# Shaping a nanobody against a Pedobacter M16 peptidase domain protein

The target is a peptidase M16 C-terminal domain-containing protein from Pedobacter, possibly a single domain of it: MKEPVSFKLKNGLTVVVAQNVGLGKIYSRLTIENQTDDSQKVAAQILENFLNSKATKFNEGMLENGKPVARVSMTFNEANAATTINAFEQTLSFVSSSFINPEITKEAFDEMKSTYTGNKADLASITIKDLQDFYHKNFKASDAYITIAGDITPSTAKLITNRVFGDWKTETAL

The starting binder is a nanobody of 114 residues: QVQLVESGGGLVQVGGSLRLSCVVSGSVSHFYNVGWYRQAPGKRREMVADINFFDFTLYAGSVKGRFTISRDNAKKTSYLQMNNVKPEDTGVYYCRLFHDRYYWGQGTQVTVSS

The predicted pose of the binder on its target:
Amino acid sequence: MKEPVSFKLKNGLTVVVAQNVGLGKIYSRLTIENQTDDSQKVAAQILENFLNSKATKFNEGMLENGKPVARVSMTFNEANAATTINAFEQTLSFVSSSFINPEITKEAFDEMKSTYTGNKADLASITIKDLQDFYHKNFKASDAYITIAGDITPSTAKLITNRVFGDWKTETAL
Amino acid sequence: QVQLVESGGGLVQVGGSLRLSCVVSGSVSHFYNVGWYRQAPGKRREMVADINFFDFTLYAGSVKGRFTISRDNAKKTSYLQMNNVKPEDTGVYYCRLFHDRYYWGQGTQVTVSS
């Protein structure tokens, strides 16, 4: 394994690449450093359940000849992706579209509420705006980093991460 | 429901070895991720080691070369082999598993004595 190479996208996302030639596989871990106080813990849990419902559906479709080619798992501040080389960009695109810019529609919110298994009184106190506010406060590229380890060059990782995450906005002050 | 139970923690001398186990119960397929995390008093919980469904491993820099994560899918058990332990390795060790969502164990204490 070669020494890691680090670089930063224009939007502030830090990328660390540890190349390991010949594995045929790539493991990625996107982490957002955010602060969640007690008032936001229910929103974070609801969001995490929603994200993993989407990840489950994505994972079920990521087969080639009956063999998994990708696996995504997410928390409210972390996304993990294990892929073959050929599935890497498609999988990171899914992470980008679902994790850092999820569609929180009224329909999606109602679905999240219907599948929540925690305290229903806590659920009743959460609005769609609360989830949107949680996202706007906590999901910034400048607070995030992605570690990519496996059969990928730093130059290819730079091209792909720019394509996938380059439009992720940075907020430096409100 | 999926449940995780860690075991194997305890007191170990600096430079010693310890093996942690995490037994998974419930309906879990062979295609899951398992990780080990630790938390020292007053510090945030940090990733120590992770093994995905392709058996690709990832380690924190502070434990690389000293710790080895593995799993036995038939026994639904994950292991963390801790070698050449240091005082900085003291903390509560948690296993984490992803199948359809993340599950956490209750933790097992590791104390490294000098």
């Amino acid at each position: 394994m070669k020494e890691p190479v680090s670089f930063k996208l224009k939007n502030g996302l830090t990328v660390v690449v540890a190349q390991n030639v010949g594995l045929g596989k790539i493991y990625s871990r996107l982490t957002i450093e955010n602060q969640t106080d007690d008032s936001q813990k229910v929103a974070a849990q609801i969001l995490e359940n929603f994200l993993n419902s989407k990840a489950t559906k994505f994972n079920e479709g990521m087969l080639e000849n009956g063999k998994p080619v990708a696996r995504v798992s997410m928390t409210f501040n972390e996304a993990n992706a294990a892929t073959t080389i050929n599935a890497f960009e498609q999988t990171l695109s899914f992470v980008s579209s679902s994790f850092i810019n999820p569609e929180i529609t009224k329909e999606a919110f109602d679905e999240m509420k219907s599948t929540y298994t925690g305290n229903k009184a806590d659920l009743a106190s959460i609005t769609i705006k609360d989830l949107q506010d949680f996202y706007h406060k906590n999901f910034k590229a400048s607070d995030a980093y992605i570690t990519i380890a496996g059969d990928i060059t730093p130059s290819t990782a730079k091209l792909i991460t720019n394509r996938v995450f380059g439009d992720w906005k940075t907020e430096t002050a409100l | 429901q999926v449940q995780l139970v860690e075991s194997g923690g305890g007191l170990v001398q600096v430079g010693g070895s310890l093996r942690l186990s995490c037994v998974v119960s419930g309906s879990v397929s062979h295609f899951y991720n398992v990780g080990w995390y630790r938390q020292a008093p007053g510090k945030r919980r940090e990733m120590v080691a992770d093994i995905n469904f392709f058996d690709f491993t990832l380690y924190a820099g502070s434990v690389k070369g000293r710790f080895t994560i593995s799993r036995d899918n038939a026994k639904k058990t994950s292991y963390l082999q801790m070698n050449n332990v240091k005082p900085e390795d003291t903390g509560v060790y948690y296993c984490r598993l992803f199948h359809d969502r993340y599950y956490w164990g209750q933790g097992t204490q590791v104390t490294v004595s000098s």

The site lies mostly on the target's β-strands, including Lys25 to Arg29, Arg71 to Thr75 and Glu78 to Thr84, with a helix carrying Asn52 and a loop carrying Pro68 and Val69. The nanobody meets it with its variable loops, CDR1, CDR2 and CDR3, and part of its framework. Numbering runs sequentially along each chain and follows no antibody scheme.

None of these nanobodies has been made or assayed, so every structure and outcome is a prediction. Each mutant is built on and compared with the best design so far, called the reference.

## CDR3 and the aromatic contacts of CDR1 and CDR2

The first mutant combines R101S and Y102R in CDR3, and it scores below the starting design. In the reference, binder Tyr102 hydrogen-bonds to target Ser73 and Asn80 and lies along Ser73, Met74 and Thr75, while binder Arg101 only grazes target Asn52. The mutant cannot be placed reliably, so its contacts are unknown. Losing the tyrosine is the likelier cost, although the substitutions are not separated.

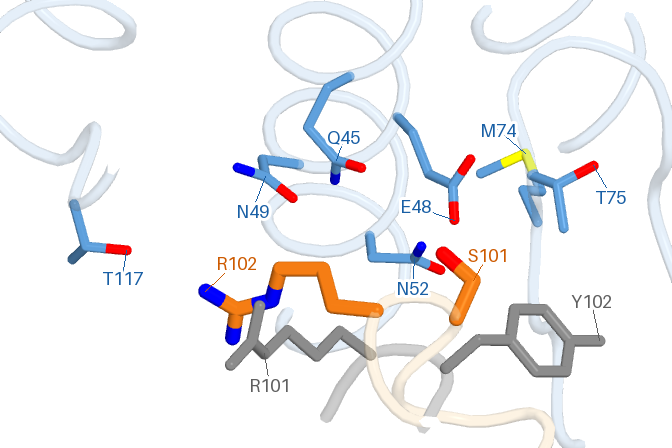
Y102R and R101S laid onto the reference pose near target Asn52, Met74 and Thr75, with old side chains gray, new ones orange and target residues blue. Dashes in these pictures mark polar contacts in a single prediction; the text goes by what most predictions agree on, which may be fewer bonds.

With F31L in CDR1 and F54M in CDR2, the nanobody underperforms in silico. Binder Phe31 rests on target Pro68, and binder Phe54 on target Lys25, Ala82 and Thr83. Both replacements are hydrophobic, yet no dependable pose emerges. A flat ring may therefore matter at one or both positions.

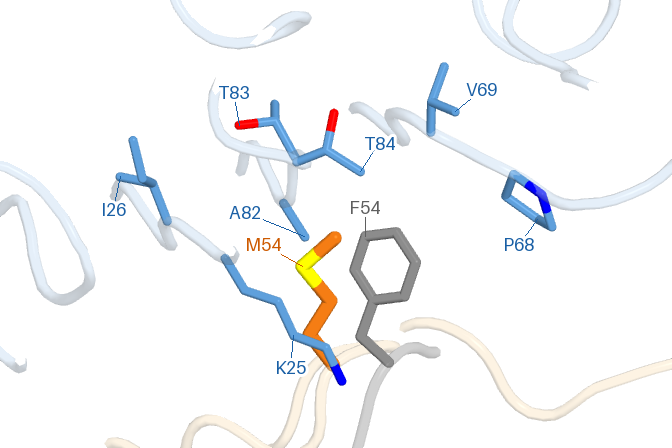
F54M beside target Lys25, Val69, Ala82 and Thr83.

Pairing F31D with D100N in CDR3 makes binding less likely, by the model. A carboxylate replaces the ring against target Pro68, while binder Asp100, at the fringe of target Asn52 and Thr56, loses its charge. Stripping water from a charged group to set it against proline is usually costly, but the mutant's placement is too uncertain to confirm that explanation.

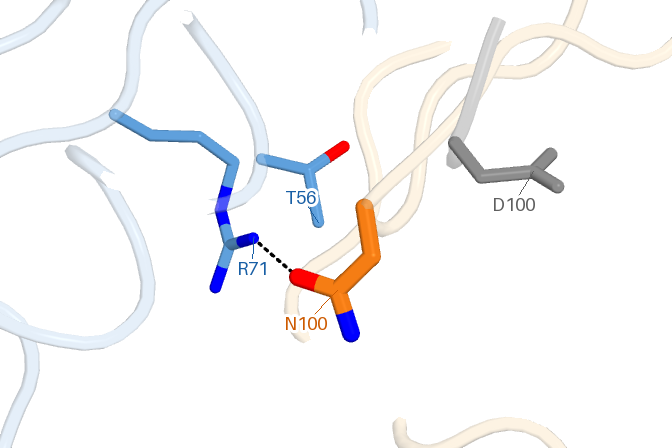
D100N with target Thr56 and Arg71.

L58F, alone in CDR2, scores below the reference. Binder Leu58 sits against target Tyr27, and the phenylalanine version finds no convincing orientation. A neighbouring tyrosine does not guarantee useful ring stacking, and this space may suit the smaller, branched leucine. The starting design remains the reference.

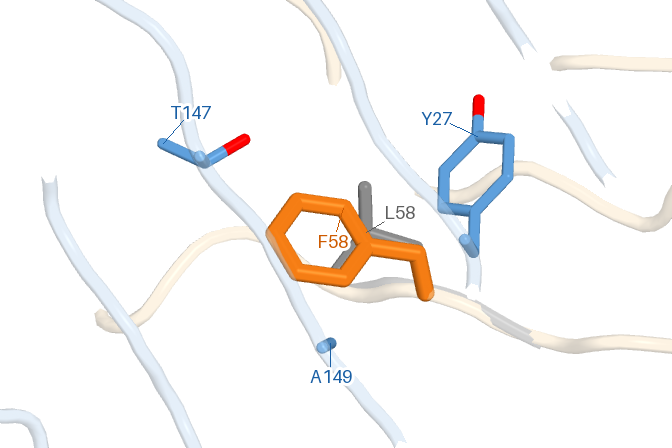
L58F near target Tyr27, Thr147 and Ala149.

## The polar surface around target Ser73

When N33Q in CDR1 accompanies F98Y in CDR3, the modelled interface improves. Binder Asn33 hardly reaches target Ser73, whereas Gln33, longer by one methylene, hydrogen-bonds to both Ser73 and Tyr27. Binder Tyr98 keeps the phenylalanine's contact with Ser73 but loses that with target Asn52. The glutamine's reach is a plausible cause, though neither substitution is tried alone. Both enter the new reference.

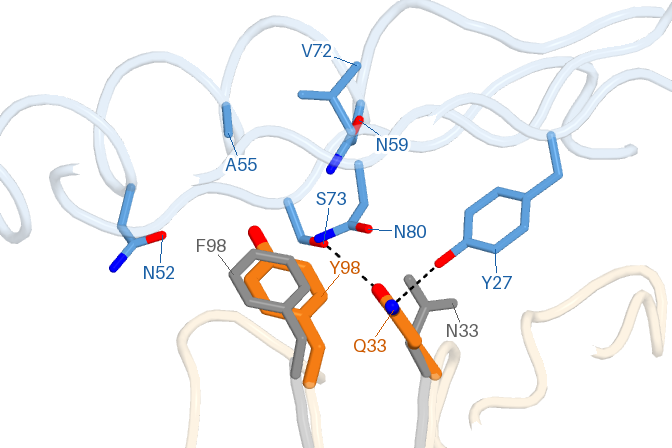
N33Q and F98Y among target Tyr27, Asn52, Ser73 and Asn80.

## CDR2 beside the target's Pro68 loop, and the CDR3 flank

The CDR2 substitution F53L underperforms this reference in silico. Binder Phe53 lies against target Pro68 and Arg71, and with leucine the complex has no trustworthy arrangement. Proline rings and arginine side chains both pair well with aromatic faces, which may be what leucine fails to supply. Phe53 stays.

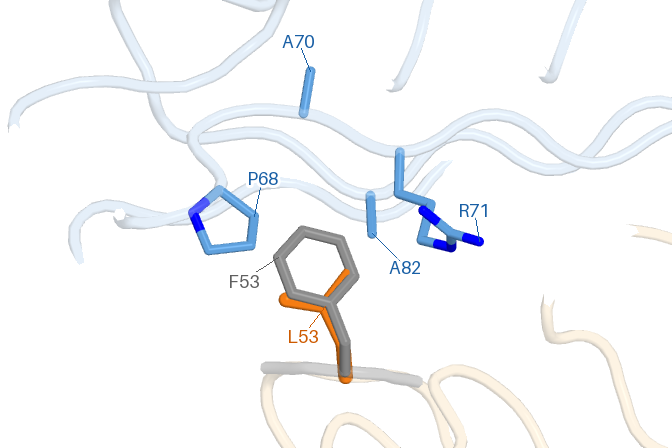
F53L facing target Pro68, Ala70, Arg71 and Ala82.

Next door, F54W outperforms the reference in silico. The old and new rings touch the same target residues: Lys25, Val69, Ala82 and Thr83. The larger indole presumably covers their nonpolar parts more fully, including the hydrocarbon stem of the lysine. A substitution can thus help without finding a new partner, and Trp54 is carried forward.

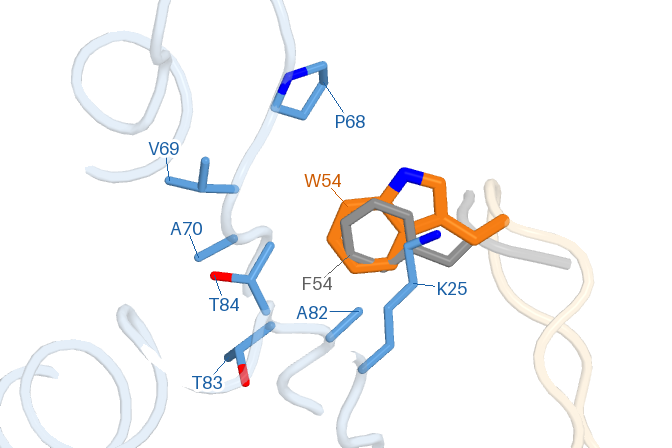
F54W against target Lys25, Val69, Ala82 and Thr83.

D100T in CDR3 scores about level with the reference. A glancing contact with target Asn52 gives way to an equally faint one with Thr56, suggesting that this position contributes little. Elsewhere, binder Gln33 loses its hydrogen bond to target Tyr27 without an evident net cost. The reference keeps Asp100.

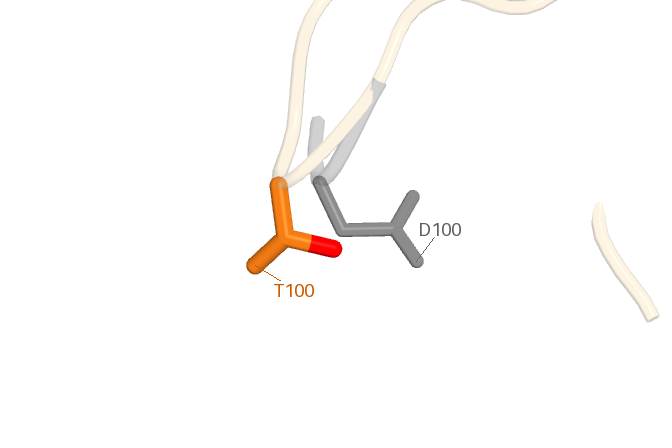
D100T, with no target residue close enough to be drawn.

Combining the reversal W54F with Y102L makes the modelled interface deteriorate sharply. The mutant gives up the indole over target Lys25, Val69, Ala82 and Thr83, along with the tyrosine bonded to target Ser73 and Asn80. No reliable pose remains to inspect. Phenylalanine has already trailed tryptophan at binder position 54, and leucine's inability to form side-chain hydrogen bonds probably adds to the loss.

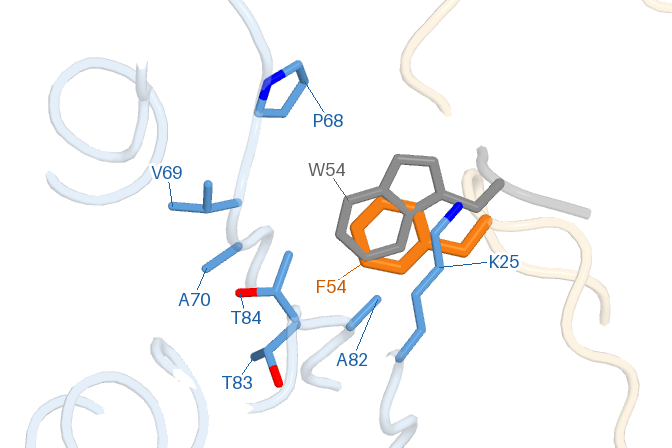
W54F near target Lys25, Val69, Ala82 and Thr83.

## CDR2 along target Lys25 to Tyr27

F56M in CDR2 is more likely to bind than the reference, by the model. Binder Phe56 touches target Leu23 and Tyr27 at this stage, while Met56 runs along Lys25, Ile26 and Tyr27. A flexible, unbranched chain may follow this strand more comfortably than a rigid ring. Since Phe56 also reaches those residues in the starting design, the advantage probably lies in quality of fit. Met56 joins the reference.

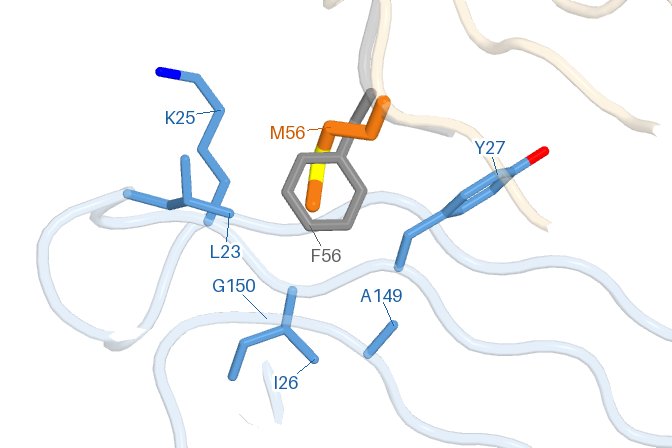
F56M alongside target Leu23, Lys25, Ile26 and Tyr27.

A mutant carrying W54F and T57I scores far below the updated reference. Binder Phe54 keeps the tryptophan's partners, and position 57 has no consistent target contact as either residue. Elsewhere, binder Asn52 gains contact with target Ala82, but binder Asp50 stops packing against target Tyr27. Framework hydrogen bonds also vanish, from Tyr37 to target Glu78 and from Arg44 to the backbone of target Asn34. The nanobody may be sitting differently as a whole.

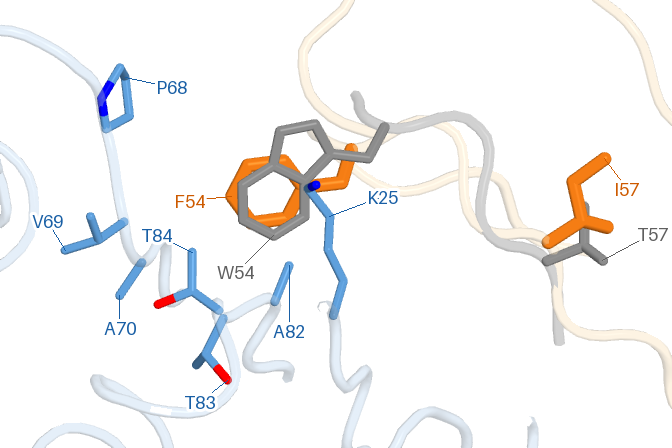
W54F and T57I, shown with target Lys25, Val69, Ala82 and Thr83.

W54F by itself also underperforms in silico, though less severely. The ring again keeps its partners, while target Ala82 gains contact with binder Asn52 and loses it with binder Phe53. This supports the preference for the larger ring. It also implies that T57I adds to the previous loss, perhaps by altering the conformation of CDR2. Trp54 and Thr57 both stay.

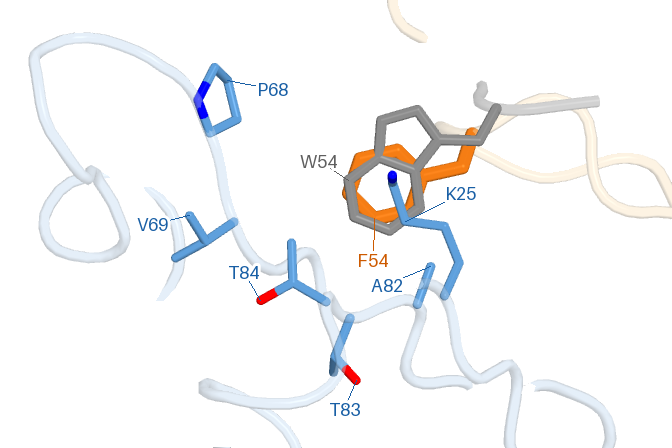
W54F alone among target Lys25, Pro68, Val69, Ala82 and Thr83.

With M56Y, the modelled interface deteriorates. Binder Tyr56 touches target Leu23, Lys25 and Tyr27 but misses Ile26. Target Asn80 loses its contact with binder Gln33 and its hydrogen bond with binder Tyr102. Target Arg71 trades binder Tyr32 for Phe31 and a hydrogen bond to the His99 backbone, and Phe31 also meets target Pro68. Both aromatics tried here trail methionine, consistent with a preference for a slender, flexible chain.

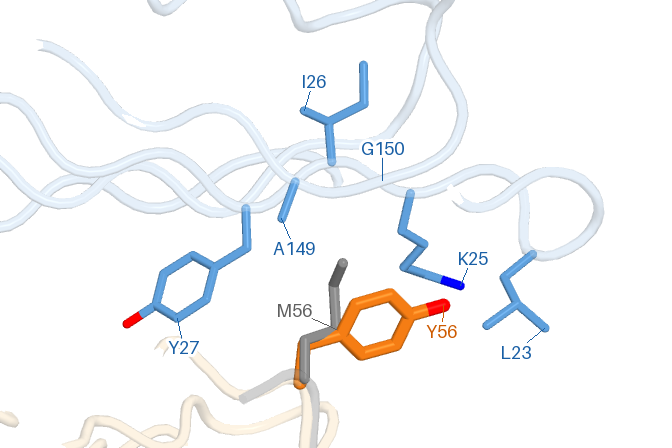
M56Y next to target Leu23, Lys25, Ile26 and Tyr27.

## The helix edge and the central strands

R101N in CDR3 leaves the predicted outcome essentially unchanged. Either side chain merely brushes target Asn52, so the charge seems dispensable. The same rearrangements around target Pro68, Arg71 and Asn80 appear as with M56Y, which suggests that the tyrosine's local fit explains that earlier loss better than these distant shifts do. The reference retains Arg101.

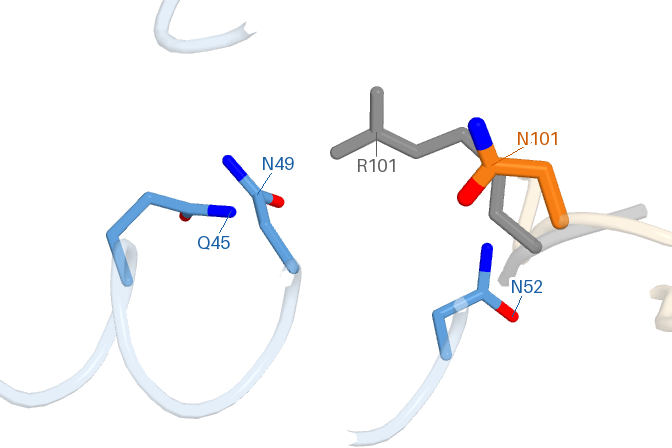
R101N near target Gln45, Asn49 and Asn52.

N52F in the binder's CDR2 scores below the reference. The asparagine touches only target Tyr27, whereas phenylalanine also reaches Arg71, Val72, Ser73, Asn80, Ala81 and Ala82. Binder Tyr98 gains a hydrogen bond to the target's own Asn52. However, binder Gln33 loses its bond to target Tyr27 and its contact with Asn80, and binder Tyr37 loses its bond to target Glu78. The ring may crowd this polar network, making its wider reach a poor trade.

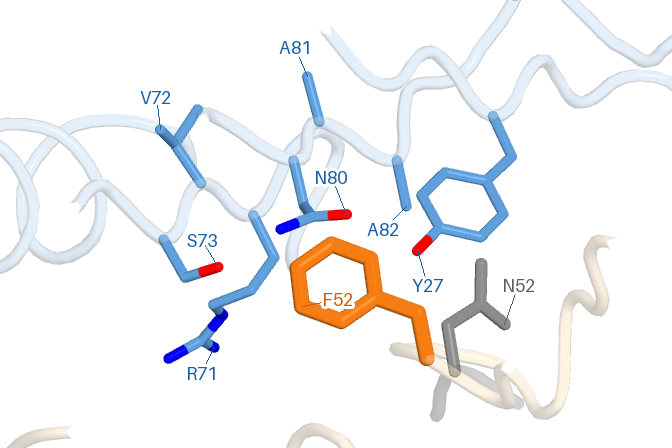
N52F amid target Tyr27, Arg71, Ser73, Asn80 and Ala82.

Together, N52M and Y102L make the nanobody much less likely to bind, by the model. Binder Met52 still touches only target Tyr27. Binder Leu102 contacts target Asn52 and Ser73, giving up the tyrosine's hydrogen bonds and its hold on Met74 and Thr75. Binder Gln33 and Asp50 lose their bonds to target Tyr27, and Gln33 leaves target Asn80.

New hydrogen bonds fail to compensate: the backbones of binder Phe53 and Asp100 reach target Tyr27 and Thr56, respectively, and binder Trp104 reaches target Glu48. Both mutants containing Y102L fall far behind, which casts suspicion on it, although it is never isolated.

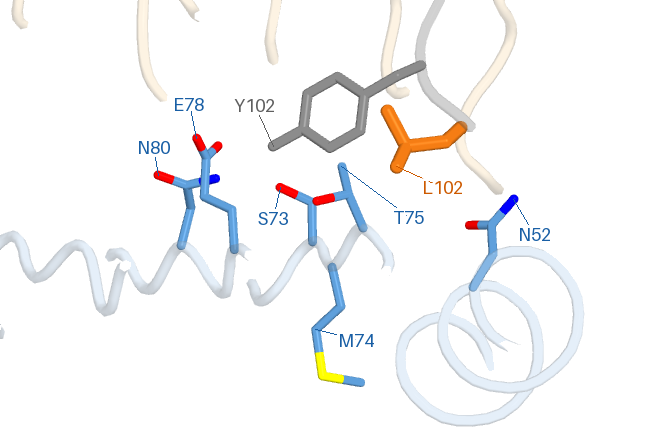
Y102L with target Asn52, Ser73, Met74, Thr75 and Asn80.

## The whole interface

The best design carries N33Q, F54W, F56M and F98Y. It scores far above the starting nanobody, and its interface is predicted with moderate confidence.

Its sequence is: QVQLVESGGGLVQVGGSLRLSCVVSGSVSHFYQVGWYRQAPGKRREMVADINFWDMTLYAGSVKGRFTISRDNAKKTSYLQMNNVKPEDTGVYYCRLYHDRYYWGQGTQVTVSS

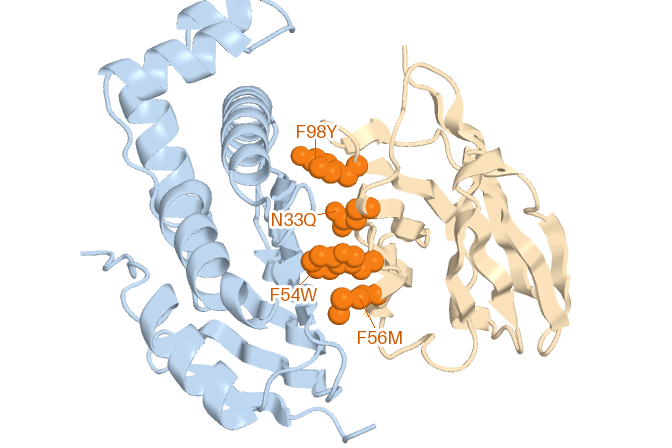
The final complex, with the target pale blue, the binder pale orange and the side chains changed by N33Q, F54W, F56M and F98Y as orange spheres.

The predictions favor a binder whose CDR2 matches each nonpolar patch in shape. That means an aromatic Phe53 against target Pro68 and Arg71, a broad Trp54 over target Lys25, Val69, Ala82 and Thr83, a flexible Met56 along target Lys25 to Tyr27, and a compact Leu58 beside target Tyr27.

They also favor hydrogen-bonding partners for target Tyr27, Ser73 and Asn80, supplied by binder Gln33, Asp50 and Tyr102, with Gln33 supported only in combination with Tyr98. Binder Tyr37 bonds to target Arg29 and Glu78, and binder Arg96 forms a salt bridge with Glu78 despite lying near the like-charged Arg29. Positions 37, 50 and 96 are never varied, so their roles rest on modelled contacts alone.

Binder positions 100 and 101 tolerate the polar replacements tried singly, without predicted gain. The changes to avoid, by the model, are smaller side chains at 53 or 54, aromatic rings at 52, 56 or 58, and probably isoleucine at 57 or the loss of Tyr102.